Biochemist: The target is a Trm112 family protein from the TACK group: MKYRDLDVLVCPDCKNFPLKVWVIEKERGAGKTFAGRCEKYCAFYGLSNNLAEIDISTCEECQTYEINVGLLLCEECKRWYPILEGIPILFKAVQRNIKVEREFLRKYGDKLPKEVKVEE

The starting antibody Fv, with heavy (HC) and light (LC) chains each numbered sequentially, is: VH: QVQLVQSGAEVKKPGSSVKVSCKASGGSFSSDFIIWVRQAPGQGLEWMGRIIPIRGITNYAQKFQGRVTITADKSTTTAYMELSSLRSEDTAVYYCARNYSKDGKTLKTDWGQGTLVTVSS VL: DIQMTQSPSTLSASVGDRVTITCRASQSISNFLAWYQQKPGKAPKLLIYKASSLQSGVPSRFSGSGSGTEFTLTISSLQPDDFATYYCQQSYDRARTFGQGTKLEIK

Structural biologist: All structures and binding effects here are predictions, not measurements, and may be mistaken.

Biochemist: What does HC S101K with LC D93Q do?

Structural biologist: HC S101's backbone hydrogen-bonds to target N50, and LC D93 bonds to target S57. The pair ranks far worse than the start. No reliable complex emerges, and either change could be responsible.

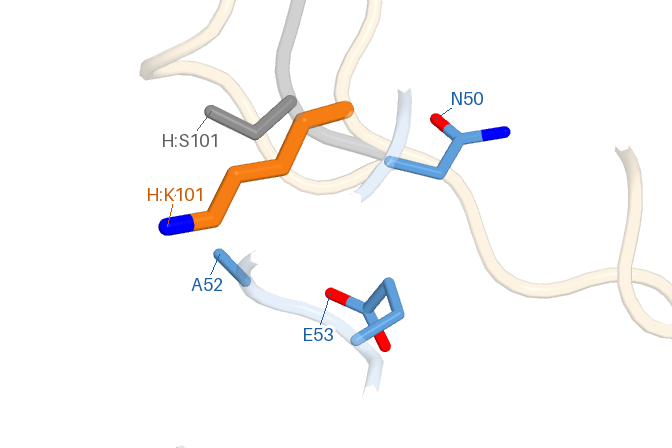
HC S101K beside target N50, A52 and E53, with the old side chain gray, the new orange and the target blue. Throughout, dashed lines are the polar contacts of just the one model drawn; the text counts only contacts that most of the models share.

Biochemist: And HC T109S with LC R94W?

Structural biologist: HC T109 has no lasting contact; LC R94 touches target D55 and T58 and salt-bridges E61. The result is computed to be favorable and becomes the reference. Tryptophan only grazes the target, while LC R96 gains a salt bridge to target E53. These contacts don't clearly explain the gain.

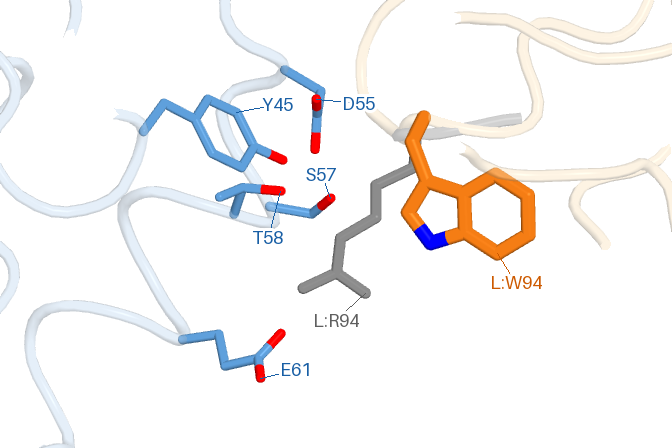
LC R94W near target D55, S57, T58 and E61.

Biochemist: How about HC D32I/R55P/Y100F?

Structural biologist: D32 bonds to target N50, which Y100 brushes; R55 bonds to the target's A43 and F44 backbone and rests on Y45. The round is predicted to be strongly deleterious, leaving the placement uncertain. Isoleucine and proline cannot make those side-chain bonds, which may be why.

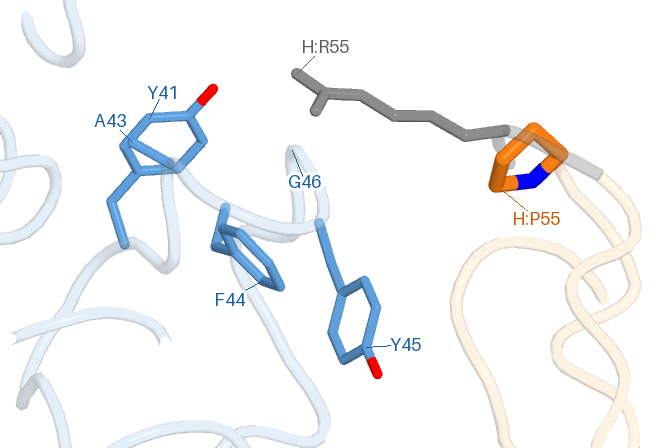
HC R55P near target A43, F44 and Y45.

Biochemist: What about HC R50H/N99D/Y100F?

Structural biologist: R50 bonds to target Y45 and salt-bridges D55, N99 lies against target E53, and Y100 skims target N50. This ranks much worse, with no dependable pose. Removing positive charge and adding negative probably suits this acidic patch poorly.

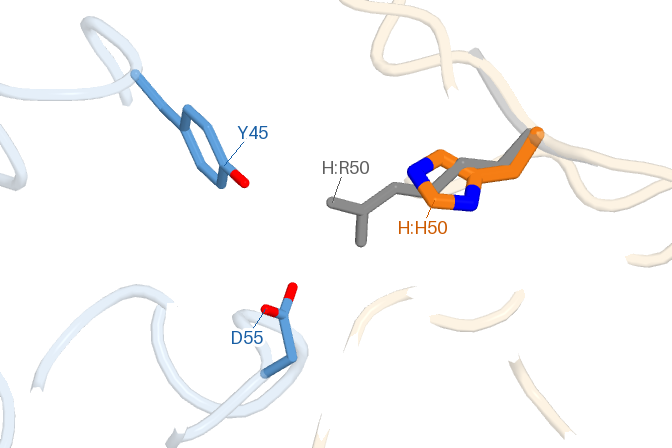
HC R50H overlaid on the reference pose, with target Y45 and D55.

Biochemist: And HC S31K/I52L with LC F32Y?

Structural biologist: HC S31's backbone bonds to target N50, HC I52 contacts target Y45 and L47, and LC F32 contacts target R37 and I56. Together they are computed to be highly unfavorable. Without a trustworthy structure, the cause stays open.

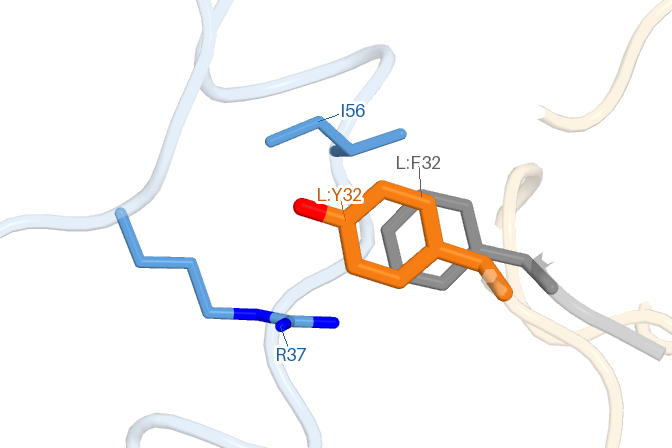
LC F32Y beside target R37 and I56.

Biochemist: Next is HC Y100L with LC Y92R/W94T.

Structural biologist: HC Y100 and LC W94 make only glancing contacts. LC Y92 pairs with the backbone of target I56 and S57 and bonds to E60. The trio is predicted to be beneficial and becomes the reference. LC R92 keeps the pairing and salt-bridges target E60, while LC T94 bonds to target D55 and S57. Both plausibly help, though neither is isolated.

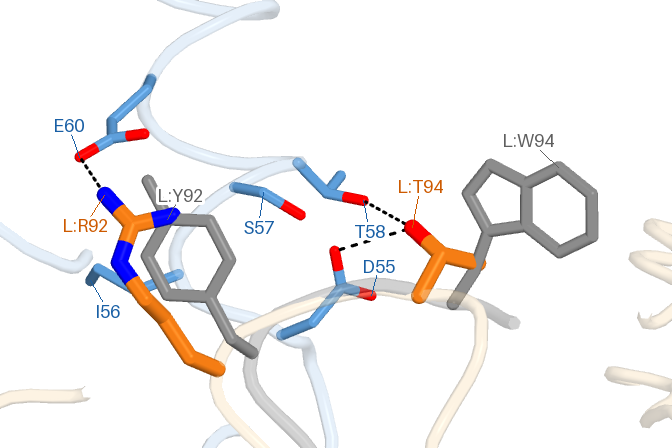
LC Y92R/W94T with target D55, I56, S57 and E60.

Biochemist: What of HC S31P/S101T with LC R96Y?

Structural biologist: Both serines bond through their backbones to target N50, and LC R96 bonds to target E53's backbone. The design ranks far worse and has no credible pose. Proline may distort its loop, and tyrosine removes a charge near target acids.

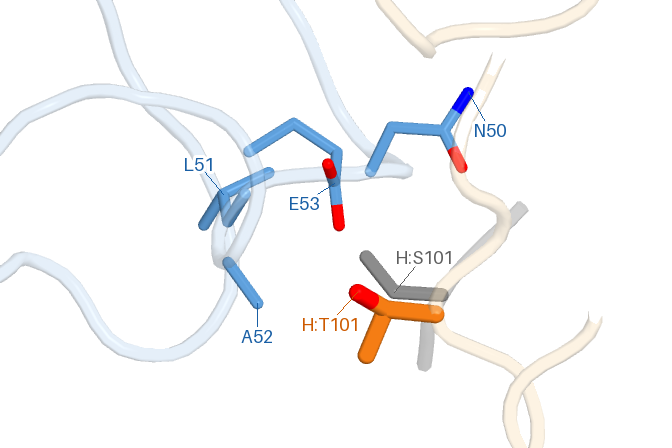
HC S101T overlaid on the reference pose, with target N50, A52 and E53.

Biochemist: And HC I52V/N99K?

Structural biologist: I52 sits against target Y45 and L47; N99 touches and hydrogen-bonds to target E53. The pair is computed to be unfavorable. Valine retains both contacts, but lysine meets E53 without bonding, suggesting that opposite charge alone is insufficient.

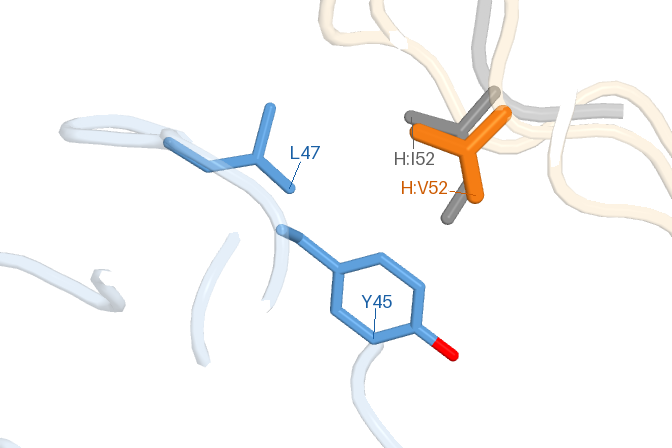
HC I52V against target Y45 and L47.

Biochemist: How does HC N99I/L100Y fare?

Structural biologist: N99 has that bond to target E53, and L100 grazes target N50. It ranks worse. Isoleucine touches E53 but cannot bond to it, and HC S101 loses its backbone pairing with target N50; either loss could matter.

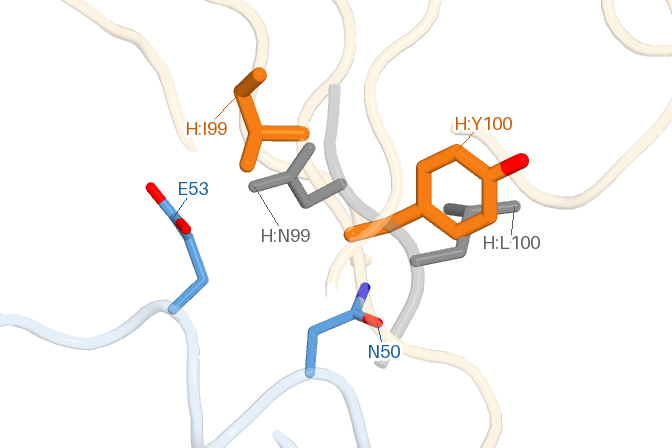
HC N99I/L100Y near target N50 and E53.

Biochemist: What about HC S31K with LC F32Y/R92Y?

Structural biologist: HC S31 bonds to target N50, LC F32 leans on target I56, and LC R92 salt-bridges target E60. The prediction is deleterious. Lysine adds contact with target L47 and LC Y32 still meets I56, but LC Y92 offers E60 only a hydrogen bond, the likeliest cost.

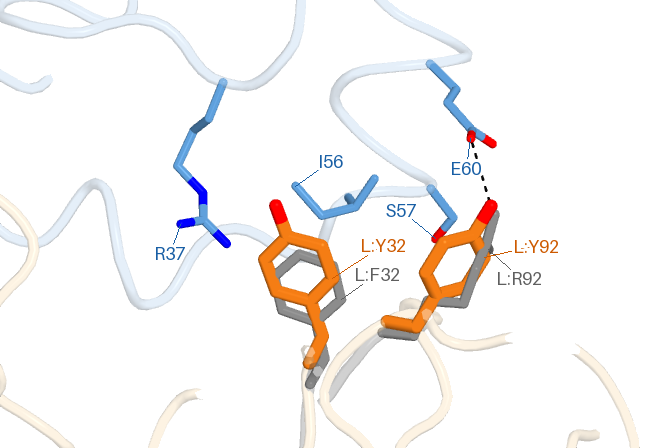
LC F32Y/R92Y with target R37, I56, S57 and E60.

Biochemist: And HC S31K/N99S with LC R92Y?

Structural biologist: The old residues engage target N50, E53 and E60, respectively. This is computed to be very unfavorable, with no convincing complex. The previous round kept a pose with two of these changes, so suspicion falls on HC N99S, although LC F32Y is also absent here.

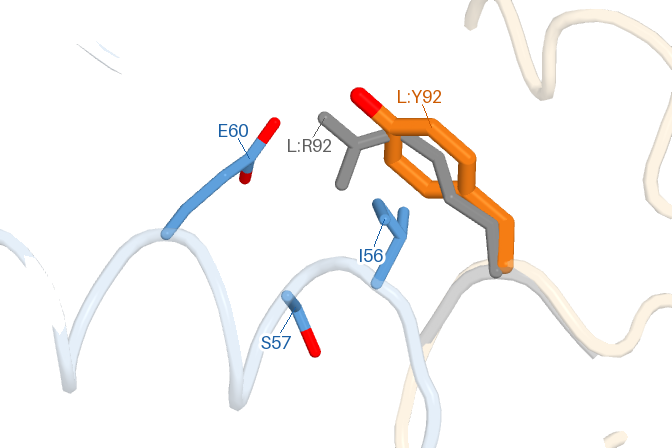
LC R92Y overlaid on the reference pose, with target I56, S57 and E60.

Biochemist: What happens with HC S101R/T106N and LC R96N?

Structural biologist: HC S101 pairs with target N50, HC T106 brushes target E53, and LC R96 bonds to E53's backbone. The set ranks far worse. The new arginine salt-bridges E53, but its position's N50 bonds vanish, neither asparagine holds a contact, and HC N99 and R55 lose hydrogen bonds. One salt bridge apparently cannot replace that network.

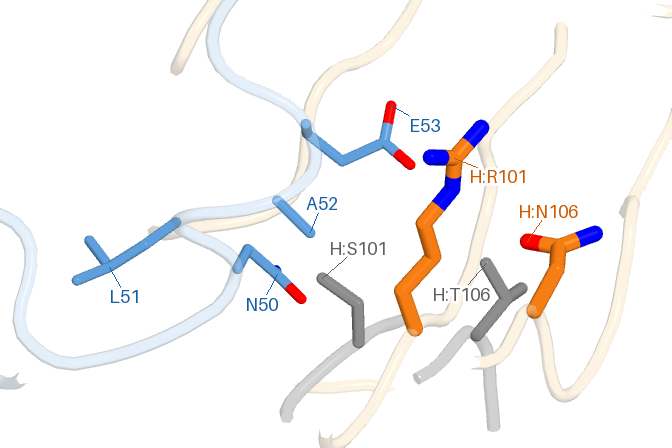
HC S101R/T106N near target N50, A52 and E53.

Biochemist: Then HC D32R with LC S91K/R96H?

Structural biologist: HC D32 bonds to target N50, LC S91 skims target D55 and I56, and LC R96 bonds to target E53. They are predicted to be deleterious. Lysine salt-bridges E53, but the other two make only faint contact, and HC F33 leaves target L47 and N50. Those losses probably outweigh the bridge.

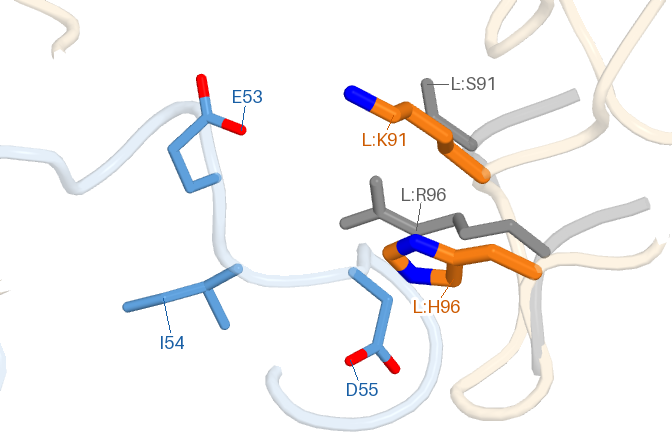
LC S91K/R96H with target E53, I54 and D55.

Biochemist: And HC F33K/R50T?

Structural biologist: F33 nestles among target Y45, L47, N50, E53 and I54; R50 bonds to target Y45 and D55. The pair is computed to be strongly unfavorable, and the binding mode becomes unclear. Losing both a central aromatic ring and a salt bridge is the likely reason.

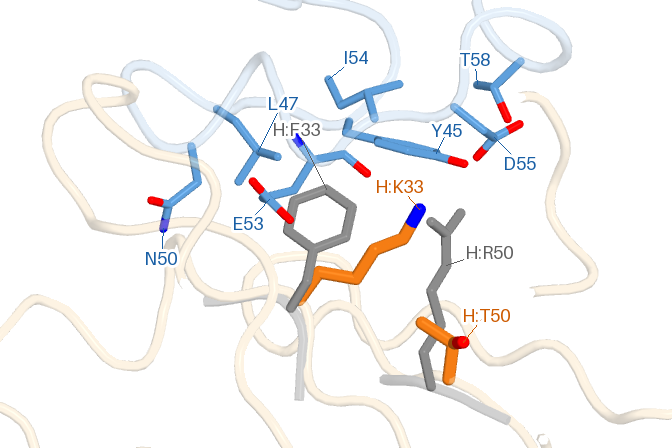
HC F33K/R50T overlaid on the reference pose, with target Y45, L47, I54 and D55.

Biochemist: What about HC S31H/L100S with LC D93R?

Structural biologist: HC S31's backbone bonds to target N50, which HC L100 grazes; LC D93 brushes target D55 and S57. The round is predicted to be neutral, so the reference stands. Histidine adds contacts along target L47 to N49, perhaps offset as HC F33 leaves target Y45 and LC R92 loses its backbone bond to target I56.

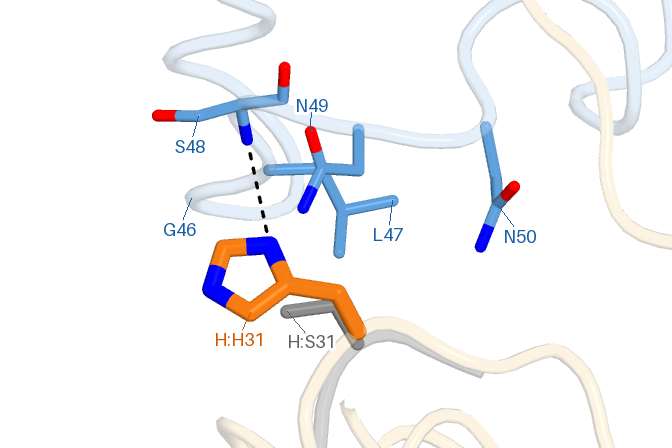
HC S31H along target L47, S48, N49 and N50.

Biochemist: How about HC R55D with LC R92K?

Structural biologist: HC R55 bonds to the backbone of target F44 and Y45; LC R92 holds target I56, S57 and E60. This ranks much worse, with no reliable placement. Lysine preserves the charge, so I suspect the aspartate, which cannot donate bonds to backbone carbonyls.

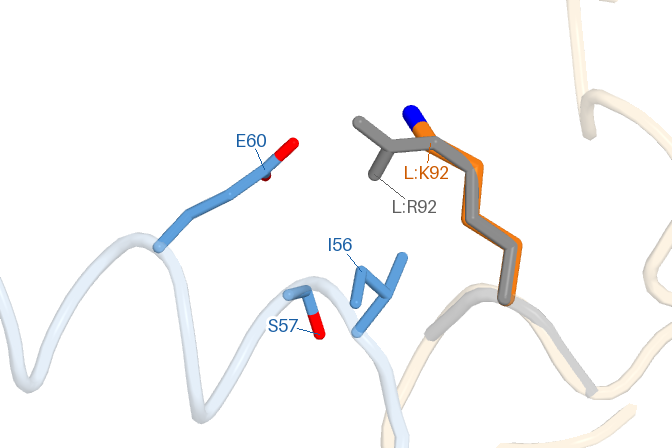
LC R92K overlaid on the reference pose, with target I56, S57 and E60.

Biochemist: And HC I52L/I54L with LC A95P?

Structural biologist: HC I52 contacts target Y45 and L47, HC I54 skims that loop, and LC A95 has no stable contact. The combination is computed to be favorable and becomes the reference. The new residues keep the same contacts. Elsewhere, HC R50 swaps target Y45 for E53's backbone, HC K102 bonds to target N49, and LC F32 reaches target R37, while two other contacts lapse. Subtle loop repositioning may explain the gain.

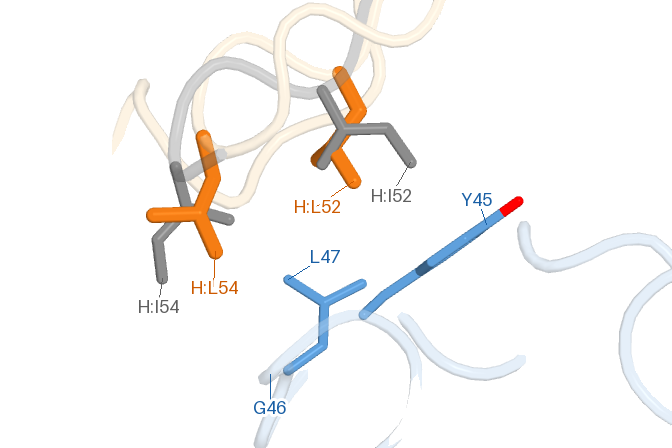
HC I52L/I54L beside target Y45, G46 and L47.

Biochemist: Which design is best overall?

Structural biologist: That one, which ranks far better than the start and has a confidently predicted interface. It carries HC I52L/I54L/Y100L/T109S and LC Y92R/R94T/A95P: VH: QVQLVQSGAEVKKPGSSVKVSCKASGGSFSSDFIIWVRQAPGQGLEWMGRILPLRGITNYAQKFQGRVTITADKSTTTAYMELSSLRSEDTAVYYCARNLSKDGKTLKSDWGQGTLVTVSS VL: DIQMTQSPSTLSASVGDRVTITCRASQSISNFLAWYQQKPGKAPKLLIYKASSLQSGVPSRFSGSGSGTEFTLTISSLQPDDFATYYCQQSRDTPRTFGQGTKLEIK

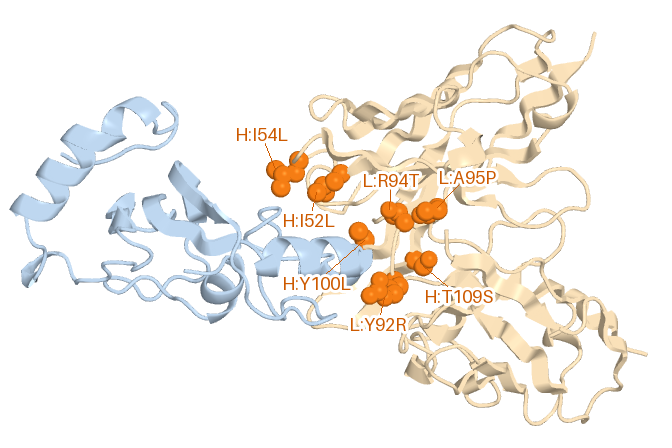
The final complex, with the target pale blue, the binder pale orange and side chains that differ from the start as orange spheres.

Biochemist: So what does this target want?

Structural biologist: The predictions favor nonpolar cover for target Y45 and L47, from aromatic HC F33 and aliphatic HC L52 and I57, with LC F32 against target I56. They favor arginines at HC 50, LC 92 and LC 96 for target D55, E60 and E53, and at HC 55 for the target's F44 and Y45 backbone. Small polar residues complete the fit: HC D32 and S101 at target N50, HC N99 at target E53, and LC T94 at target D55.

Avoid removing those arginines or the HC F33 ring, enlarging HC S101, replacing HC N99, or trading hydrogen bonds for extra positive charge. Since every round combines changes, these preferences for individual positions remain inferences.